Side-chain replacements in a minibinder against rice proteasome subunit beta type-2

Target, proteasome subunit beta type-2 from Oryza: MECVIGVVGRDFAVVAADTSAVQSILVHKTDEDKVMVLDSHKLMGASGEPGDRVQFTEFIQKNLHLYQFRNNIPLSTAATANFTRGELATALRKNPYYVNVLLAGYDSDVGASLYYIDYIATFHKIEKGAFGYGSYFCLSLMDKLYRPDMSVEEAVDLVDKCIKEIRLRLVVAPQNFIIKIVDKEGAREYARRAYTDSPPEAATSEAATVAA

Starting binder: SSRRQRNKDFMAKVRKKISKKLDEGDDIYKYFGIMDRLSDLEKEYDATGDDSIMDKVREIEKELQ

Predicted starting complex, target first:
Amino acid sequence: MECVIGVVGRDFAVVAADTSAVQSILVHKTDEDKVMVLDSHKLMGASGEPGDRVQFTEFIQKNLHLYQFRNNIPLSTAATANFTRGELATALRKNPYYVNVLLAGYDSDVGASLYYIDYIATFHKIEKGAFGYGSYFCLSLMDKLYRPDMSVEEAVDLVDKCIKEIRLRLVVAPQNFIIKIVDKEGAREYARRAYTDSPPEAATSEAATVAA
Amino acid sequence: SSRRQRNKDFMAKVRKKISKKLDEGDDIYKYFGIMDRLSDLEKEYDATGDDSIMDKVREIEKELQ
Repeated sequence: MECVIGVVGRDFAVVAADTSAVQSILVHKTDEDKVMVLDSHKLMGASGEPGDRVQFTEFIQKNLHLYQFRNNIPLSTAATANFTRGELATALRKNPYYVNVLLAGYDSDVGASLYYIDYIATFHKIEKGAFGYGSYFCLSLMDKLYRPDMSVEEAVDLVDKCIKEIRLRLVVAPQNFIIKIVDKEGAREYARRAYTDSPPEAATSEAATVAA
Repeated sequence: SSRRQRNKDFMAKVRKKISKKLDEGDDIYKYFGIMDRLSDLEKEYDATGDDSIMDKVREIEKELQ
């Protein structure tokens, strides 16, 4: 069970993921960071088979570092997305990586961007997206609430609402999430969220707290 | 302004052409060998100042179309 969420705001992008690694019904790890910093201005949130996910994201990161070393400029987010899609497409013809990714980045010429790339090399530049368990509820909520040019606070609030929806709707839900941001200052951790296994109190109670 | 700086600027332009091709979706693996050749030429130029090295850099630019 994995959840990856991504949102583009005014001049930044946010990627969030749960920290669990589940093998069958066993929780294998509870603090796995699924949002890799690819370079100073790129984030990759990955979902899928845990070994493939780690191997694939490290492979992409190493090649971005190699490119920057050899060409003295970082690969753009768009070029990174094309490279990522190409690698998934090549693997699909041989031995697939069962990995879906949300690639976020900041480039000085175009600003923030977000890319949806799945294991069959489906490829879209997007403003909001989700992969994994409960992604349907995230996408439904984002379709309703997302606005272009959101502030960081508004975008993170939207991500927090998505997390709460996942935890409300799914019987087995992740307890811990990492939220990372990328903007002109670079990629960095923004926050971590920890939840109990108990369902949240009634929505009226939470709404009253927020309004207070 | 100097001839050396203009040659260095040209090498940077060639590097930007590679970046542009990759933005358009071209295969990054085509370019690692080219980038290595360009880096080697730049190091040799820095060490020697031999302008004939720039002929090889121009051949790389032609390969990039």

All structures and outcomes described here were computed, and none was checked by experiment.

1. The first step was F32W, in helix 2 of the binder, where Phe32 lay against the target's Leu66, Tyr67 and Arg70. The calculation was essentially indifferent, and the starting design remained the parent. Tryptophan met the same residues, suggesting that the site had room for a larger ring but little use for it.

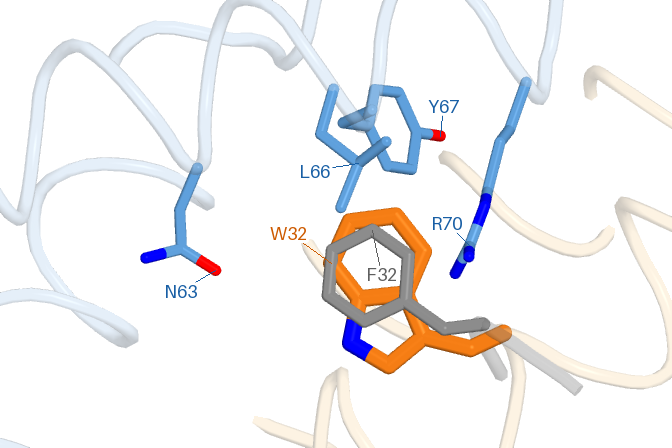
F32W beside target Leu66, Tyr67 and Arg70, with the old side chain gray, the new one orange and the target residues blue. Dashes in these pictures mark polar contacts in a single prediction; some don't hold up in repeat predictions, and the text doesn't count them.

2. Y29R and F32N replaced two aromatics on helix 2. Tyr29 had touched target Phe83 and hydrogen-bonded to Glu87, while Phe32 covered the patch around target Tyr67. The pair was computed to be unfavorable and was dropped. The binder could not be placed reliably, perhaps because polar side chains covered these nonpolar surfaces poorly, though neither replacement can be blamed individually.

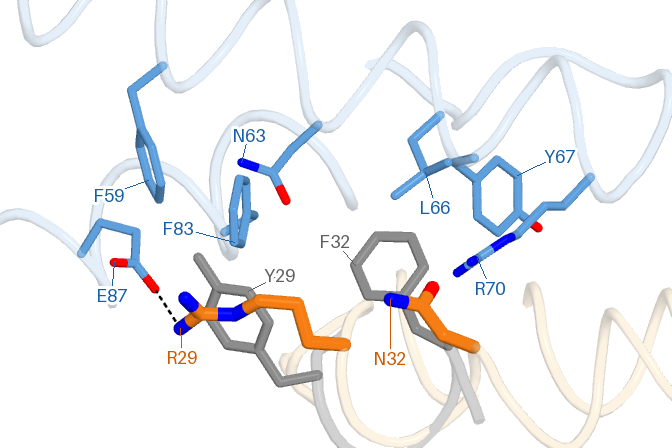
Y29R and F32N, with target residues including Tyr67, Arg70, Phe83 and Glu87.

3. R15D reversed a charge on helix 1, where Arg15 hydrogen-bonded to the backbone of target Arg70, rested on Asn71 and Asn72, and bonded to Asn71 through its own backbone. The replacement was predicted to weaken binding and was not kept. No dependable binding mode emerged; aspartate was probably too short for the packing, and its side chain could not donate arginine's hydrogen bond.

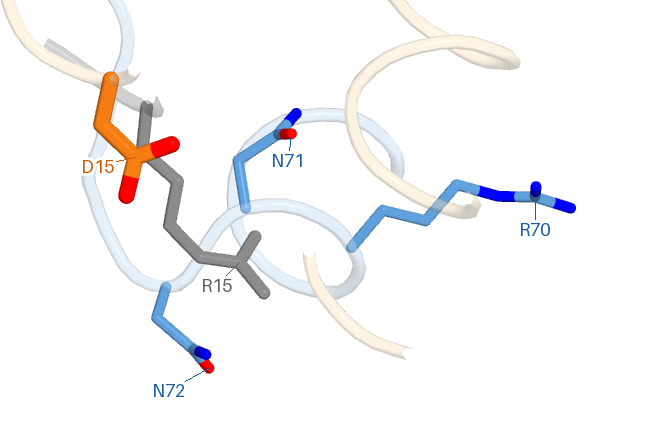
R15D near target Arg70, Asn71 and Asn72.

4. R15Y put a ring in place of the same arginine beside target Arg70 to Asn72, while G25S changed a loop glycine that grazed target Asn82. The calculation strongly disfavored the combination, and the parent stood. With the binder's placement uncertain, the cause could have been the lost arginine contacts, a less flexible loop or both.

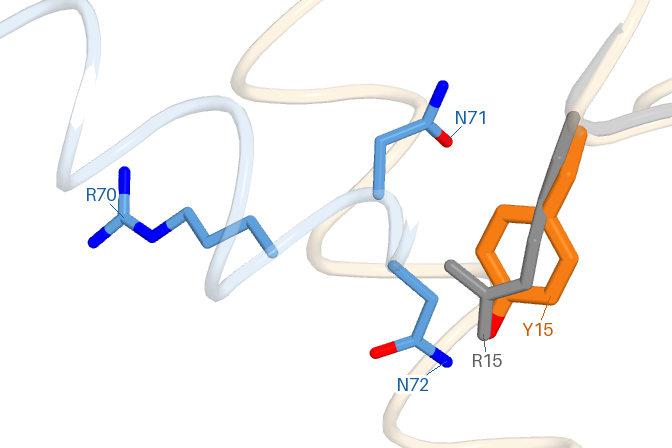
R15Y laid onto the parent's pose, with target Arg70, Asn71 and Asn72.

5. E42Q removed the charge from a helix 2 glutamate that only brushed target Asn72. The computed effect was neutral, so the parent was retained. Gln42 made no persistent contact with the target, as might be expected at the edge of the interface.

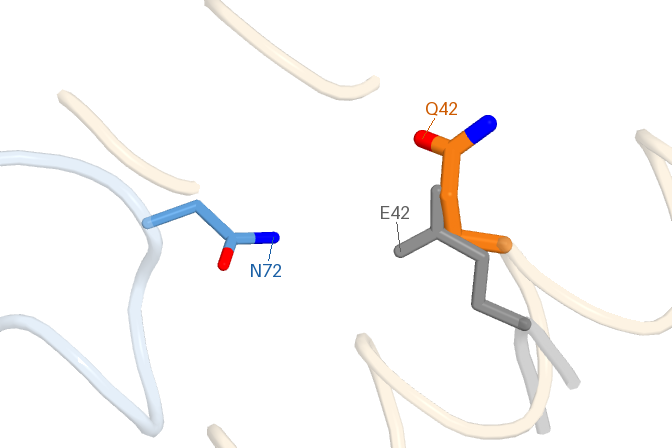
E42Q and target Asn72.

6. M35I introduced a branched side chain on helix 2, where Met35 sat against target Tyr67, Arg70 and Asn71. Predicted binding was about unchanged, and methionine stayed. Ile35 kept the same neighbors, while binder Ser19 gained a hydrogen bond to target Tyr67 and binder Asp36 lost its packing against target Arg70. Either hydrophobic residue seemed able to fill this space.

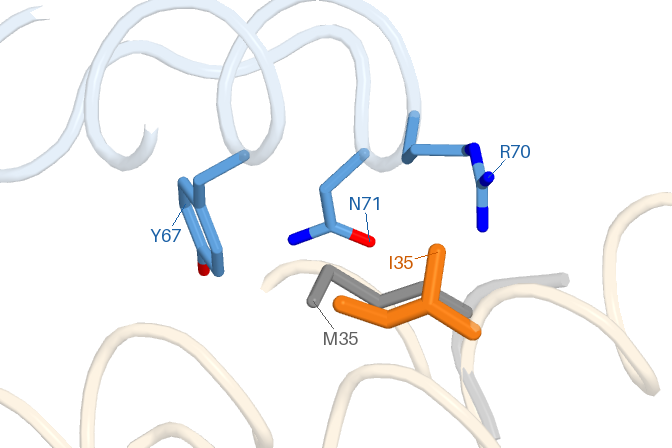
M35I against target Tyr67, Arg70 and Asn71.

7. D23P altered a helix 1 aspartate that hydrogen-bonded to target Ser76 and, through its backbone, to Asn82. It was computed to be highly unfavorable and was discarded. The variant had no well-defined position on the target. Proline lacks the carboxylate that engaged Ser76, and it may also have distorted the helical backbone facing Asn82.

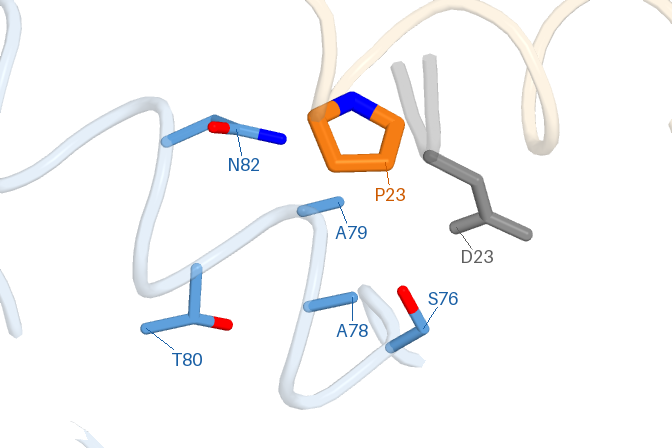
D23P superimposed on the parent's pose, near target Ser76, Ala78, Ala79 and Asn82.

8. This step combined L22E on helix 1 with Y29M on helix 2. Leu22 had contacted target Tyr67 and Leu75, and Tyr29 had contacted target Phe83 and Glu87, with a hydrogen bond to the latter. The calculation strongly favored the pair, and the variant became the parent. Glu22 lay against Tyr67 and hydrogen-bonded to it, while Met29 kept only the Phe83 contact. The binder also shifted: its Arg15 left target Arg70 and Asn71 for Ile73, its Asp23 reached target Ala78, and its Ile28 reached target Ala79. A carboxylate suits a tyrosine hydroxyl, and a flexible methionine may have eased the shift, but the two contributions were not separated.

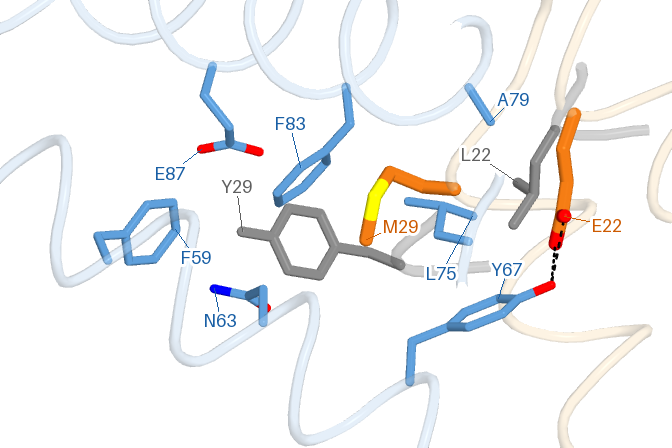
L22E and Y29M, with target residues including Tyr67, Leu75, Phe83 and Glu87.

9. S39D placed a charge on helix 2, where the new parent's Ser39 touched target Asn71 and hydrogen-bonded to it. The replacement was predicted to weaken binding greatly, and serine was kept. No reliable complex was obtained. A larger, charged group may have been hard to accommodate there, especially near the binder's own Asp36 and Asp40.

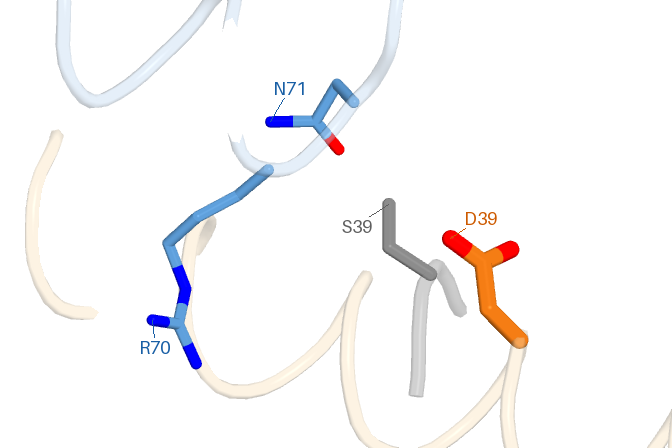
S39D beside target Arg70 and Asn71.

10. D23E added one methylene to the helix 1 aspartate, which now rested on target Ala78 as well as bonding to Ser76 and Asn82. It was heavily disfavored by the calculation and set aside. The binder's position became uncertain even though the charge was preserved. Together with the proline result, this suggested that the site depended on aspartate's particular reach and geometry.

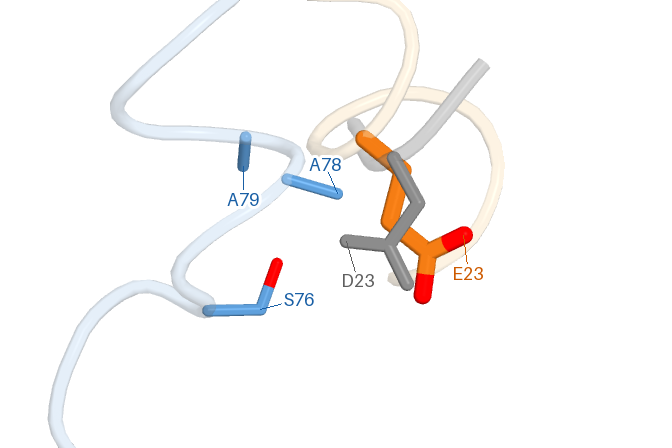
D23E near target Ser76, Ala78 and Ala79.

11. E22D shortened the helix 1 glutamate bonded to target Tyr67, and S39I replaced the helix 2 serine bonded to target Asn71. Together they were computed to be very unfavorable, leaving the parent in place. The new contacts could not be established. Aspartate may have fallen short of the tyrosine, and isoleucine brought bulk without a hydroxyl; either could account for the result.

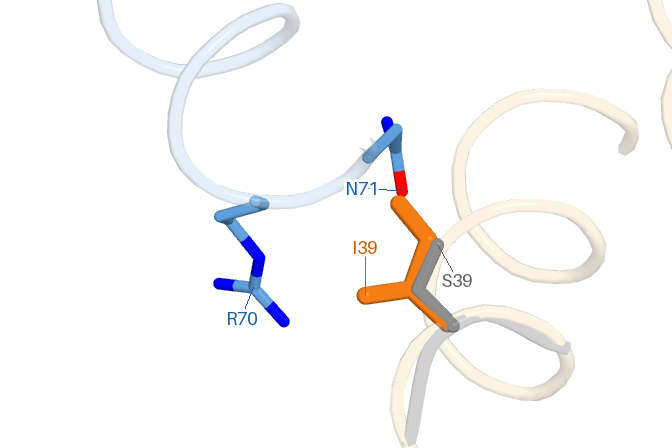
S39I laid onto the parent's pose, with target Arg70 and Asn71.

12. M35E put a carboxylate on helix 2 where Met35 lay across target Tyr67 and Asn71. A large loss of binding was predicted, and the replacement was rejected. No trustworthy arrangement of the two chains emerged. Since isoleucine had been tolerated in the earlier parent, the likely problem was partly burying a charge at a position suited to nonpolar packing.

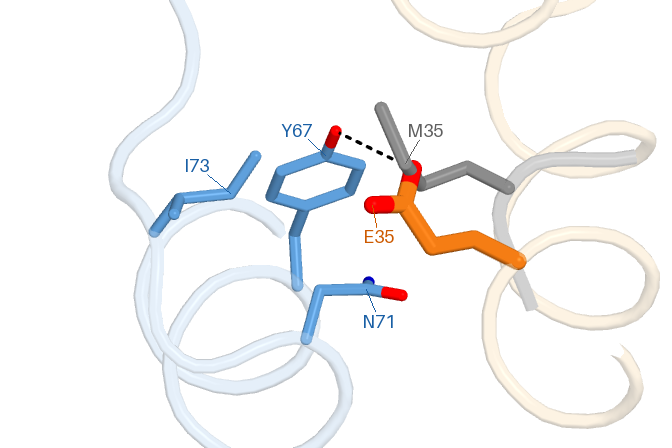
M35E with target Tyr67, Asn71 and Ile73.

13. I28V and F32Y both fell on helix 2, where Ile28 contacted target Ala79, Asn82 and Phe83, and Phe32 now contacted target Tyr67, Leu75 and Phe83. The calculation disfavored the pair by a wide margin, and neither was carried forward. The binder could not be positioned with confidence. Valine may have left a gap, or the added hydroxyl may have lacked room or a partner.

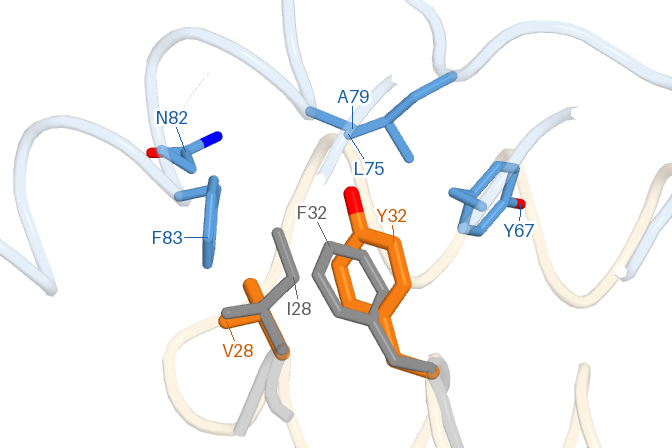
I28V and F32Y superimposed on the parent's pose, with target Tyr67, Leu75, Ala79, Asn82 and Phe83.

14. K13E reversed the charge of a helix 1 lysine with no lasting target contact, and E22L restored leucine where Glu22 bonded to target Tyr67. The combination was computed to be unfavorable and was not adopted. Glu13 also stayed off the target. Leu22 touched Tyr67 without that hydrogen bond and made a backbone bond to target Asn82, while binder Ile28 and Met29 lost target Ala79 and Phe83, respectively. This pointed to a role for Glu22 in seating the binder, although an effect of K13E could not be excluded.

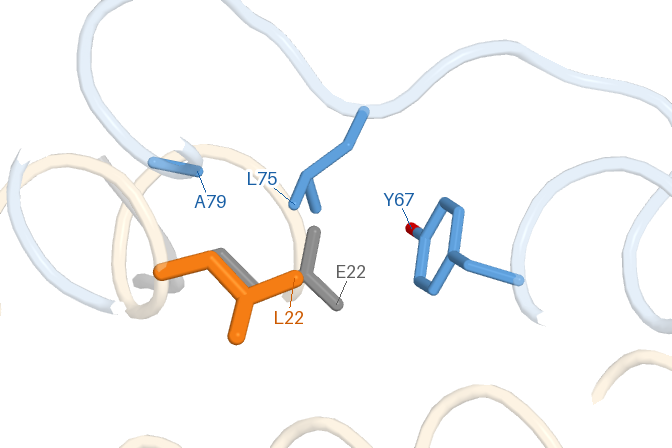
E22L near target Tyr67, Leu75 and Ala79.

15. F32M exchanged the helix 2 ring lying against target Tyr67, Leu75 and Phe83 for a flexible thioether. It was predicted to strengthen binding, and the variant became the parent. Met32 kept the same partners, and binder Glu22 gained a backbone hydrogen bond to target Asn82. Methionine may have conformed better to the patch while keeping it nonpolar, consistent with tryptophan's extra bulk having added nothing earlier.

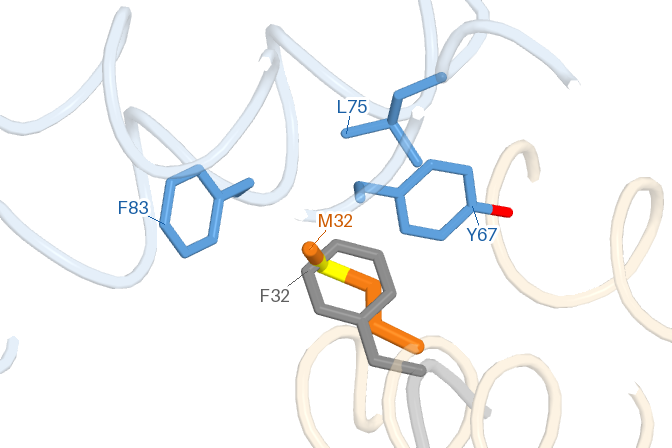
F32M against target Tyr67, Leu75 and Phe83.

The best design carried L22E, Y29M and F32M, had a confidently predicted interface, and was strongly favored over the start by the calculation: SSRRQRNKDFMAKVRKKISKKEDEGDDIMKYMGIMDRLSDLEKEYDATGDDSIMDKVREIEKELQ

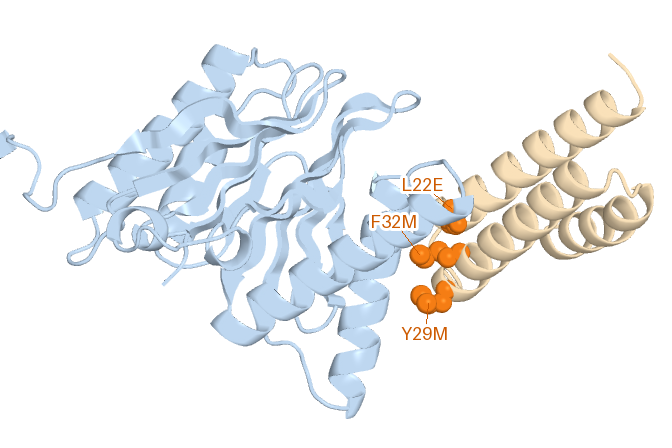
The whole final complex, with the target pale blue, the binder pale orange and the side chains that differ from the start as orange spheres.

For this target, the predictions favored nonpolar side chains on binder helix 2 covering target Tyr67, Ile73, Leu75, Ala79 and Phe83. Binder Ile28, Met29, Met32 and Met35 supplied them. Methionine was preferred to phenylalanine at position 32, whereas Met29 was favored only as part of a pair with Glu22.

Around that patch, the predictions favored polar groups of particular lengths: binder Glu22 for target Tyr67, binder Asp23 for target Ser76, and the small binder Ser39 for target Asn71. In the final model, binder Arg15 lay on target Ile73, and binder Asp36 and Asp40, which were never varied, formed salt bridges to target Arg70.

The calculation argued against aspartate at binder positions 15 or 39, glutamate at 35, and either proline or glutamate at 23. Polar groups at 32 and shorter side chains at 22 or 28 were disfavored too, but only in combination with other replacements, so those warnings were less certain.